The starting design is an 89-residue minibinder that rests two helices and nearby strand residues against a putative transcriptional regulator from Paenibacillus.

Target: MYTISEMQSILNINASTLRYYEKEGILPEIERNDGGRRVYREEHLLLMKFLLCLKETGMSIEDLKAYMNLGYHVQTMLEDRRDILIKHKKSVEHQIAQIQSNLERINQKIGFYDDLISKKNLPE

Starting binder: MEKYVLDIGFEAPFKDEESARKYLRILRSIQKRYKLKIDIEIERRGDEIVVKVKRVEVLDKARAKSPKFLQRITNQIVNLGLIPREEEQ

Backbone model:
């Protein structure tokens, strides 16, 4: 349905990313046509859109692999996926706290310079 | 032909009929491509349409004995049923 070139255009990614995800087991093994070229289907496009969304939140390649390659017992699979996302959520929350701390440090430095500037403008 | 049956018991809820039909089309494509028989039921549950994938029968004897294939097929069915329906084609 889609060539690798069409997938690149739709997803705005490099072909090497598609090949890498197949190699690492994040995507399933992709079928090839009679000419030896990869043939991607609509399900692969949907999976990639989802994977790229997760990657944009900072999920590691190892966690993406785990998320996509769980066992075949659905109840365990659902629980394991939730647990991966809960762990990732905690990581993102930690990152938010660090960014907020950094912003506070920057605000303190701005305040320091504001004080210096104000003191220089005061009459002696 | 020896049968191998995966008792999946998976439910995929959809808020609109178009999304549910898209998932059903993908399931039918997977069924033909991998020589599967997918036991599907559709239930309206309030404002939602629930596609129930109860069992998957693997008709290809070699694939039925491949743990990697069974894992891959189950993961595809579940992943595709849980992807947010807000995605644009």
């Amino acid at each position: 349905m889609y060539t690798i070139s069409e997938m690149q255009s739709i997803l705005n990614i490099n072909a090497s990313t598609l090949r890498y995800y197949e190699k690492e087991g994040i995507l399933p093994e992709i079928e090839r046509n009679d000419g030896g070229r990869r043939v991607y289907r609509e399900e692969h496009l949907l999976l990639m859109k989802f994977l790229l969304c997760l990657k944009e939140t900072g999920m590691s390649i190892e966690d993406l692999k785990a998320y996509m390659n769980l066992g075949y017992h659905v109840q365990t699979m659902l629980e394991d996926r939730r647990d991966i996302l809960i762990k990732h959520k905690k990581s993102v929350e930690h990152q938010i706290a660090q960014i907020q701390s950094n912003l506070e440090r920057i605000n303190q430095k701005i305040g320091f310079y504001d004080d210096l500037i104000s003191k220089k403008n005061l009459p002696e | 032909m020896e049968k191998y049956v995966l008792d999946i018991g998976f439910e995929a809820p959809f808020k609109d009929e178009e999304s549910a039909r898209k998932y059903l089309r993908i399931l039918r494509s997977i069924q033909k491509r991998y020589k599967l028989k997918i036991d599907i039921e559709i239930e309206r549950r309030g404002d939602e349409i629930v596609v129930k994938v109860k069992r998957v029968e693997v008709l290809d004897k070699a694939r039925a004995k491949s743990p990697k294939f069974l894992q891959r097929i189950t993961n595809q069915i579940v992943n595709l049923g849980l992807i947010p329906r807000e995605e644009e084609q």

Binder helix 1 faces a charged patch, where Lys22 and Arg33 form salt bridges with target Glu42 and Glu43. Helix 3 runs from target Tyr72 and Met77 to a hydrophobic patch formed by target Leu46, Leu47 and Phe50. All structures are computed, and binding effects are predicted from them rather than measured. Each candidate makes swaps in the template, the best binder so far.

The first candidate carries Arg33Asp and Leu70Met, and predicted affinity worsens. No reliable pose emerges. Aspartate puts a negative charge where arginine pairs with target Glu43 and touches Glu31, so repulsion is plausible, though the methionine swap beside target Tyr72 may contribute.

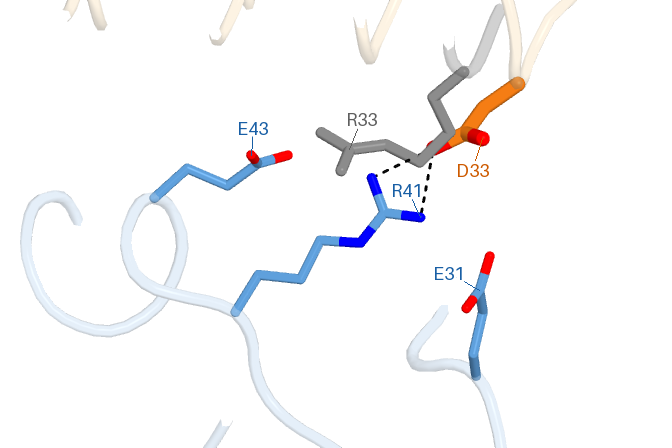
Arg33Asp with target Glu31, Arg41 and Glu43, showing the old side chain in gray, the new in orange and the target's residues in blue. Here and below, any dashes link polar atoms that lie close in one sampled model; the text follows the consensus of the predictions, so the two can differ.

Carrying Arg33Asn and Pro67Tyr, the binder is predicted to interact more weakly than the template. Its placement is uncertain. Neutral asparagine cannot keep the salt bridge to target Glu43, and tyrosine adds bulk where proline only grazes target Tyr72.

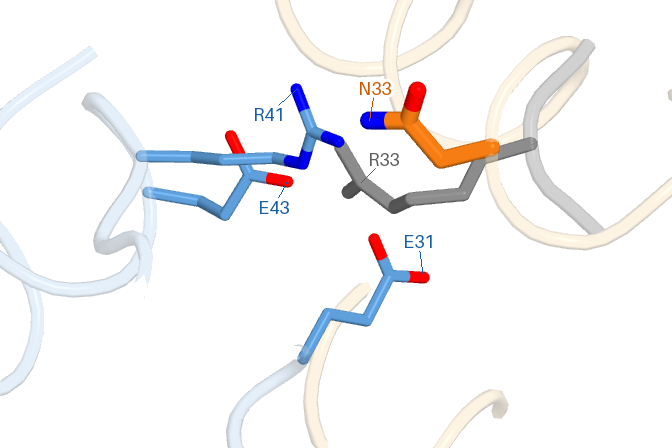
Arg33Asn with target Glu31, Arg41 and Glu43.

Thr74Val with Asn79Leu amounts to a predicted improvement. Valine keeps threonine's contacts with target Tyr72 and Met77. Leucine gives up a hydrogen bond to target Arg81 but packs against target Leu47 and Phe50 as well as Met68, and covering this nonpolar surface probably outweighs the loss. Binder Arg25 also gains a salt bridge to target Glu42. Both swaps enter the template.

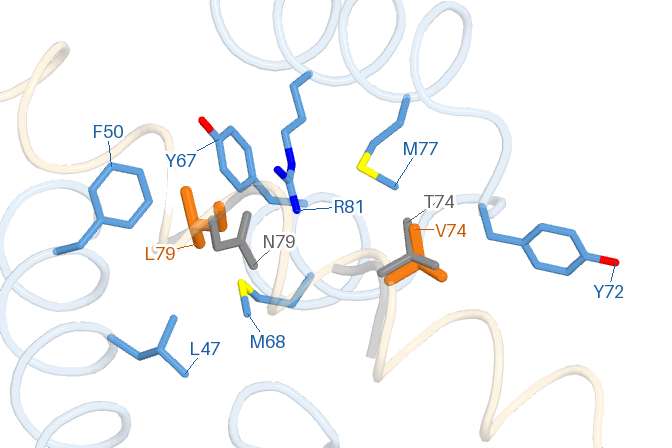
Asn79Leu and Thr74Val with target Leu47, Phe50, Met68, Tyr72 and Met77.

The modelled interaction of the Lys22Met, Leu79Lys and Ile83Met candidate suffers badly. There is no dependable pose to inspect, but the swaps remove a charge that pairs with target Glu42 and add one at the hydrophobic patch, both plausible costs.

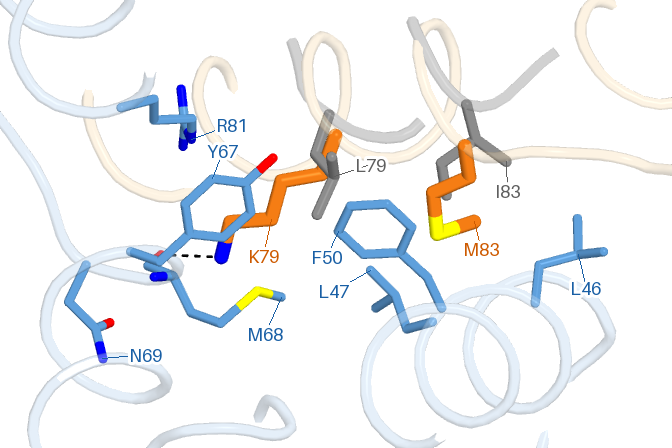
Leu79Lys and Ile83Met with target Leu46, Leu47, Phe50 and Met68.

Leu6Phe, Val74Met, Gln76Ile and Leu80Lys are expected to leave binding about the same. The binder shifts, and Lys80 loses leucine's contacts with target Glu43, Leu46 and Leu47. Meanwhile, Ile76 reaches target Glu43 and Met74 lies against target Tyr72 and Val74, which may compensate. The template stands.

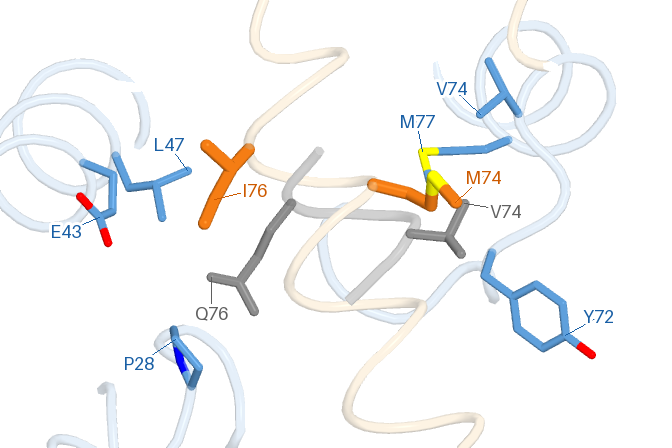
Val74Met and Gln76Ile with target Pro28, Glu43, Tyr72 and Val74.

With Ser19Ala, Gln71Ala and Leu79Asn, predicted affinity falls. Asparagine recovers the hydrogen bond to target Arg81 but loses Phe50, again suggesting that nonpolar packing matters more here. Ala71 also forfeits a hydrogen bond to the backbone of target Leu70. Position 19 makes no lasting contact either way.

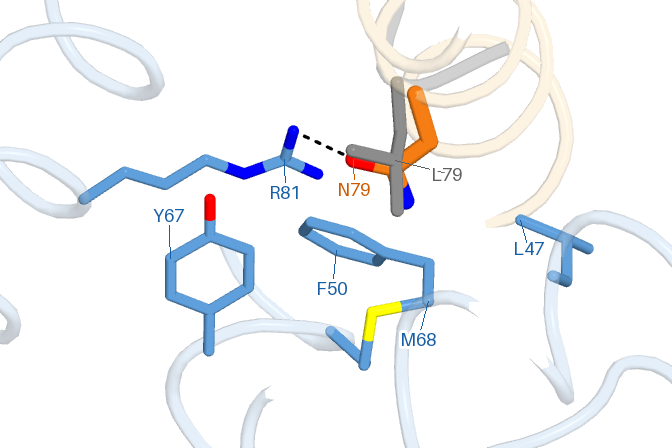
Leu79Asn with target Leu47, Phe50, Met68 and Arg81.

A binder bearing Ser29Tyr, Arg72Asn, Val74Met and Ile83Val is predicted to bind far more weakly than the template. Position 29 moves its hydrogen bond from target Glu43 to Glu31, and binder Arg33 switches its salt bridge likewise. Met74 lacks valine's contact with target Met77. Yet Asn72 and Val83 gain packing, so the contacts do not explain so large a drop.

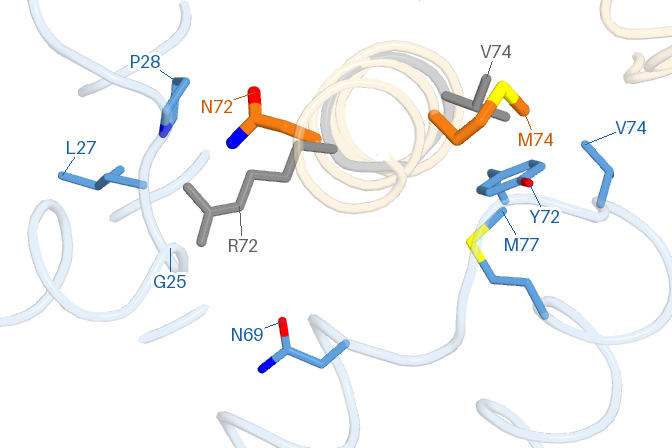
Val74Met and Arg72Asn with target Pro28, Tyr72 and Met77.

Phe10Leu with Gln71Phe amounts to a predicted setback. The smaller Leu10 no longer holds contact with target Val74. Phe71 spreads over the target loop from Asn69 to Tyr72 but cannot make glutamine's hydrogen bond, and binder Arg25 loses its salt bridge. The added packing apparently fails to repay these losses.

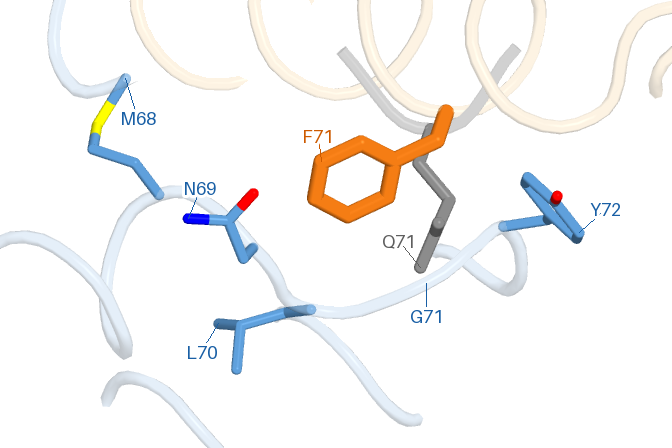
Gln71Phe with target Asn69, Leu70, Gly71 and Tyr72.

The computed interaction of the Gln71Ala, Arg72Thr, Val78Gln and Ile83Phe candidate suffers greatly. Ala71 leaves the target loop, and both the now polar position 78 and binder Phe10 lose target Val74. Phe83 merely retains target Phe50. Thr72 finds new contacts around target Pro28, seemingly too little to offset the rest.

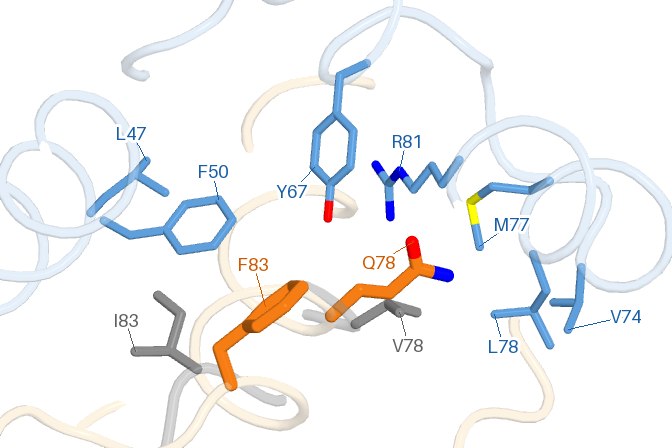
Val78Gln and Ile83Phe with target Phe50, Val74 and Met77.

The expected effect of Lys22Tyr, Arg25Phe, Val74Ala and Leu79Val is weaker binding. The salt bridges to target Glu42 give way to a tyrosine hydrogen bond, and the short Ala74 loses target Tyr72. Val79 still covers the hydrophobic patch, so the cost may lie mainly in the other swaps.

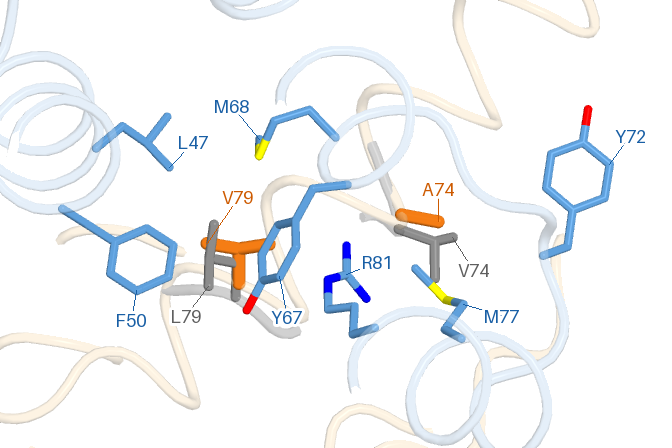
Leu79Val and Val74Ala with target Leu47, Phe50, Tyr72 and Met77.

Next come Lys22Val, Gln71Leu, Gln76Ala and Leu82Asn, and predicted affinity drops sharply. The binder cannot be placed with confidence. The nonpolar replacements at 22 and 71 can neither pair with target Glu42 nor hydrogen bond to the target loop, which may be part of the reason.

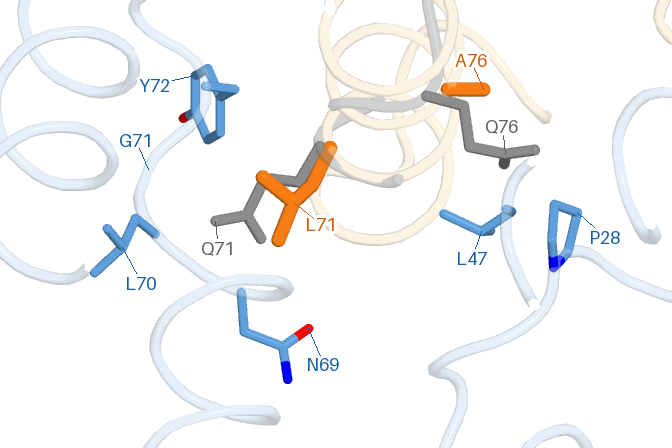
Gln71Leu and Gln76Ala with target Pro28, Leu70 and Tyr72.

Carrying Phe10Met, Tyr34His and Leu79Phe, the binder has a weaker modelled interaction than the template. Met10 loses target Val74, as leucine does, and His34 gives up only glancing contacts. Phe79 keeps target Leu47 and Phe50 but trades Met68 for Tyr67 and Arg81, while binder Leu80 loses target Leu47. The ring may be too bulky here.

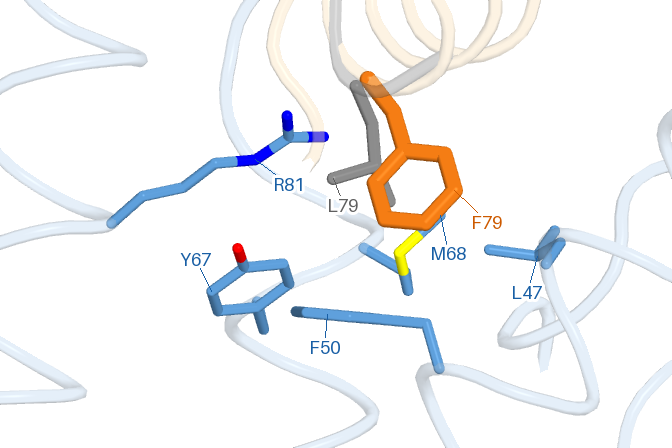
Leu79Phe with target Leu47, Phe50, Tyr67, Met68 and Arg81.

Leu70Trp, Val78Lys and Leu79Phe together are a large predicted setback. No trustworthy pose results. A charge facing nonpolar target Val74 and Met77 could be responsible, as could crowding by the larger rings.

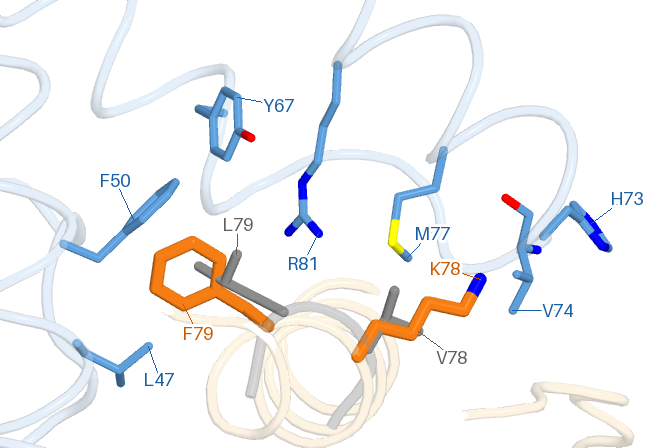
Leu79Phe and Val78Lys, laid onto the template's pose, with target Phe50, Val74 and Met77.

The predicted strength of the interaction is essentially unaffected by Ile26Val, Ser29Lys, Arg33Asn and Gln76Phe. Helix 1 loses salt bridges to target Glu42 and Glu43. In apparent exchange, Asn33 hydrogen bonds to target Arg41, replacing a like-charge encounter, and Phe76 extends from target Pro28 to Glu43, His44 and Leu47. Binder Tyr34 also gains hydrogen bonds. These swaps are not kept.

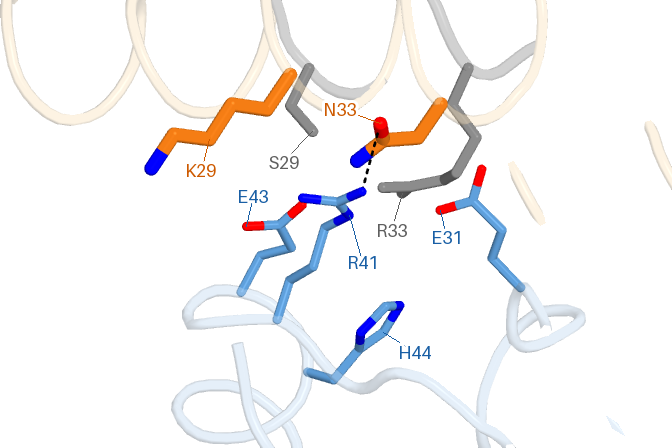
Arg33Asn and Ser29Lys with target Glu31, Arg41, Glu43 and His44.

The expected effect of Lys22Arg, Leu70Lys and Pro84Ile is stronger binding. Arg22 preserves the salt bridge to target Glu42, and Lys70 still lies against target Tyr72. Ile84 reaches target Leu46, whereas the template's proline has no stable partner. Wider hydrophobic coverage is a plausible cause, though no swap is tested alone. This candidate becomes the template.

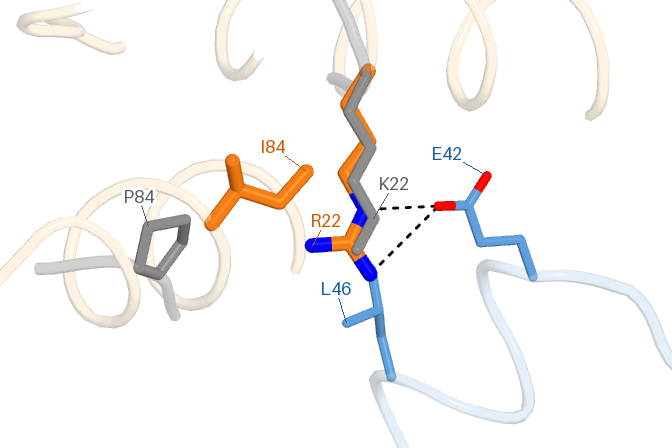
Lys22Arg and Pro84Ile with target Glu42 and Leu46.

With Arg33Asn, Leu79Ile and Leu80Ala, predicted affinity worsens greatly. Ile79 keeps leucine's partners and Asn33 hydrogen bonds to target Arg41, but Ala80 loses target Glu43, Leu46 and Leu47. Binder Asn75 also slips from target Leu70 and Met77. Lost packing at 80 may matter, although the earlier Leu80Lys candidate tolerates it with a shifted pose and other new contacts.

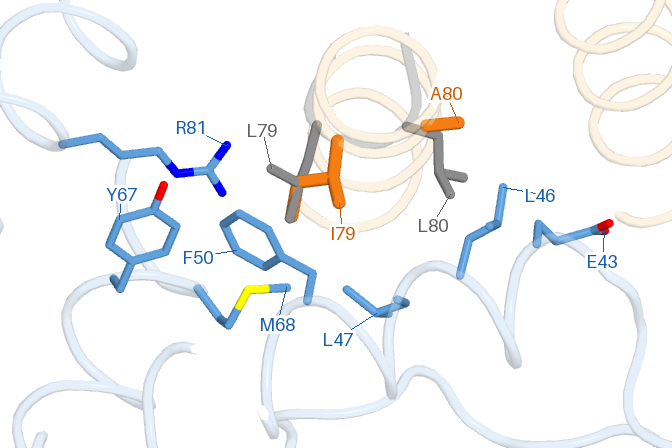
Leu79Ile and Leu80Ala with target Glu43, Leu46, Leu47 and Phe50.

Carrying Ile8Val, Lys32Glu, Gln71Lys and Arg72Met, the binder is predicted to interact more strongly than the template. Reversing the charge at the previously unengaged position 32 creates a salt bridge with target Arg41. Met72 settles against target Pro28, where arginine only brushes target Asn69. Both are plausible gains. Lys71 keeps target Tyr72 without glutamine's hydrogen bonds, so those appear dispensable, and position 8 remains marginal. All four swaps are kept.

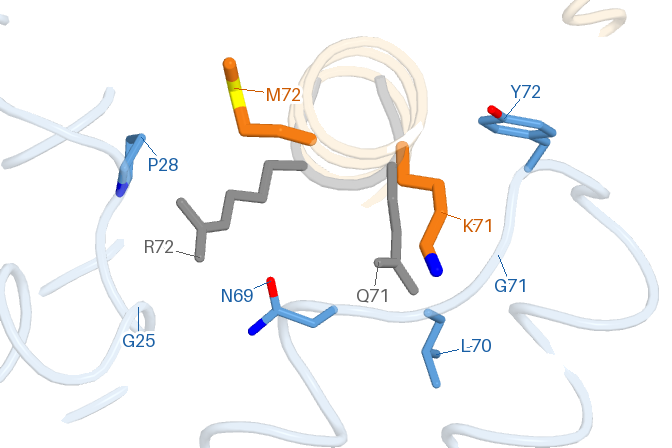
Gln71Lys and Arg72Met with target Pro28, Asn69, Gly71 and Tyr72.

This last candidate is the best overall, with a confidently modelled interface and far better predicted binding than the start. It carries Ile8Val, Lys22Arg, Lys32Glu, Leu70Lys, Gln71Lys, Arg72Met, Thr74Val, Asn79Leu and Pro84Ile.

Final binder: MEKYVLDVGFEAPFKDEESARRYLRILRSIQERYKLKIDIEIERRGDEIVVKVKRVEVLDKARAKSPKFKKMIVNQIVLLGLIIREEEQ

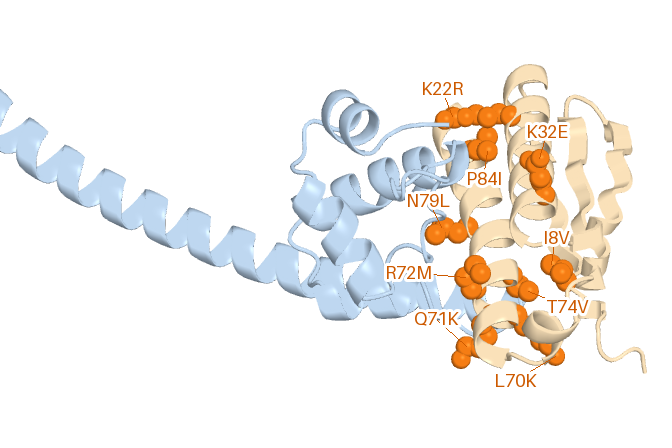
The final complex, with the target pale blue, the binder pale orange and side chains that differ from the start as orange spheres.

Because swaps always come in groups, the preferences at each position are inferences. The predictions favor aliphatic side chains on helix 3, with Leu79, Leu80, Ile83 and Ile84 together covering target Leu46, Leu47, Phe50 and Met68. Binder Val74, Val78 and Phe10 supply nonpolar contact with target Tyr72, Met77 and Val74, respectively, and Met72 does so with target Pro28. Binder Asn75 hydrogen bonds to target Arg81 and the Leu70 backbone, while the long lysines at 70 and 71 suit target Tyr72. On helix 1, the predictions favor complementary charges: arginines at 22 and 25 for target Glu42, glutamate at 32 for target Arg41, and arginine at 33 for target Glu31. They disfavor candidates with an acid at 33, an uncharged residue at 22, a polar or charged one at 78 or 79, an aromatic ring at 79, alanine at 71, 74 or 80, or no ring at 10.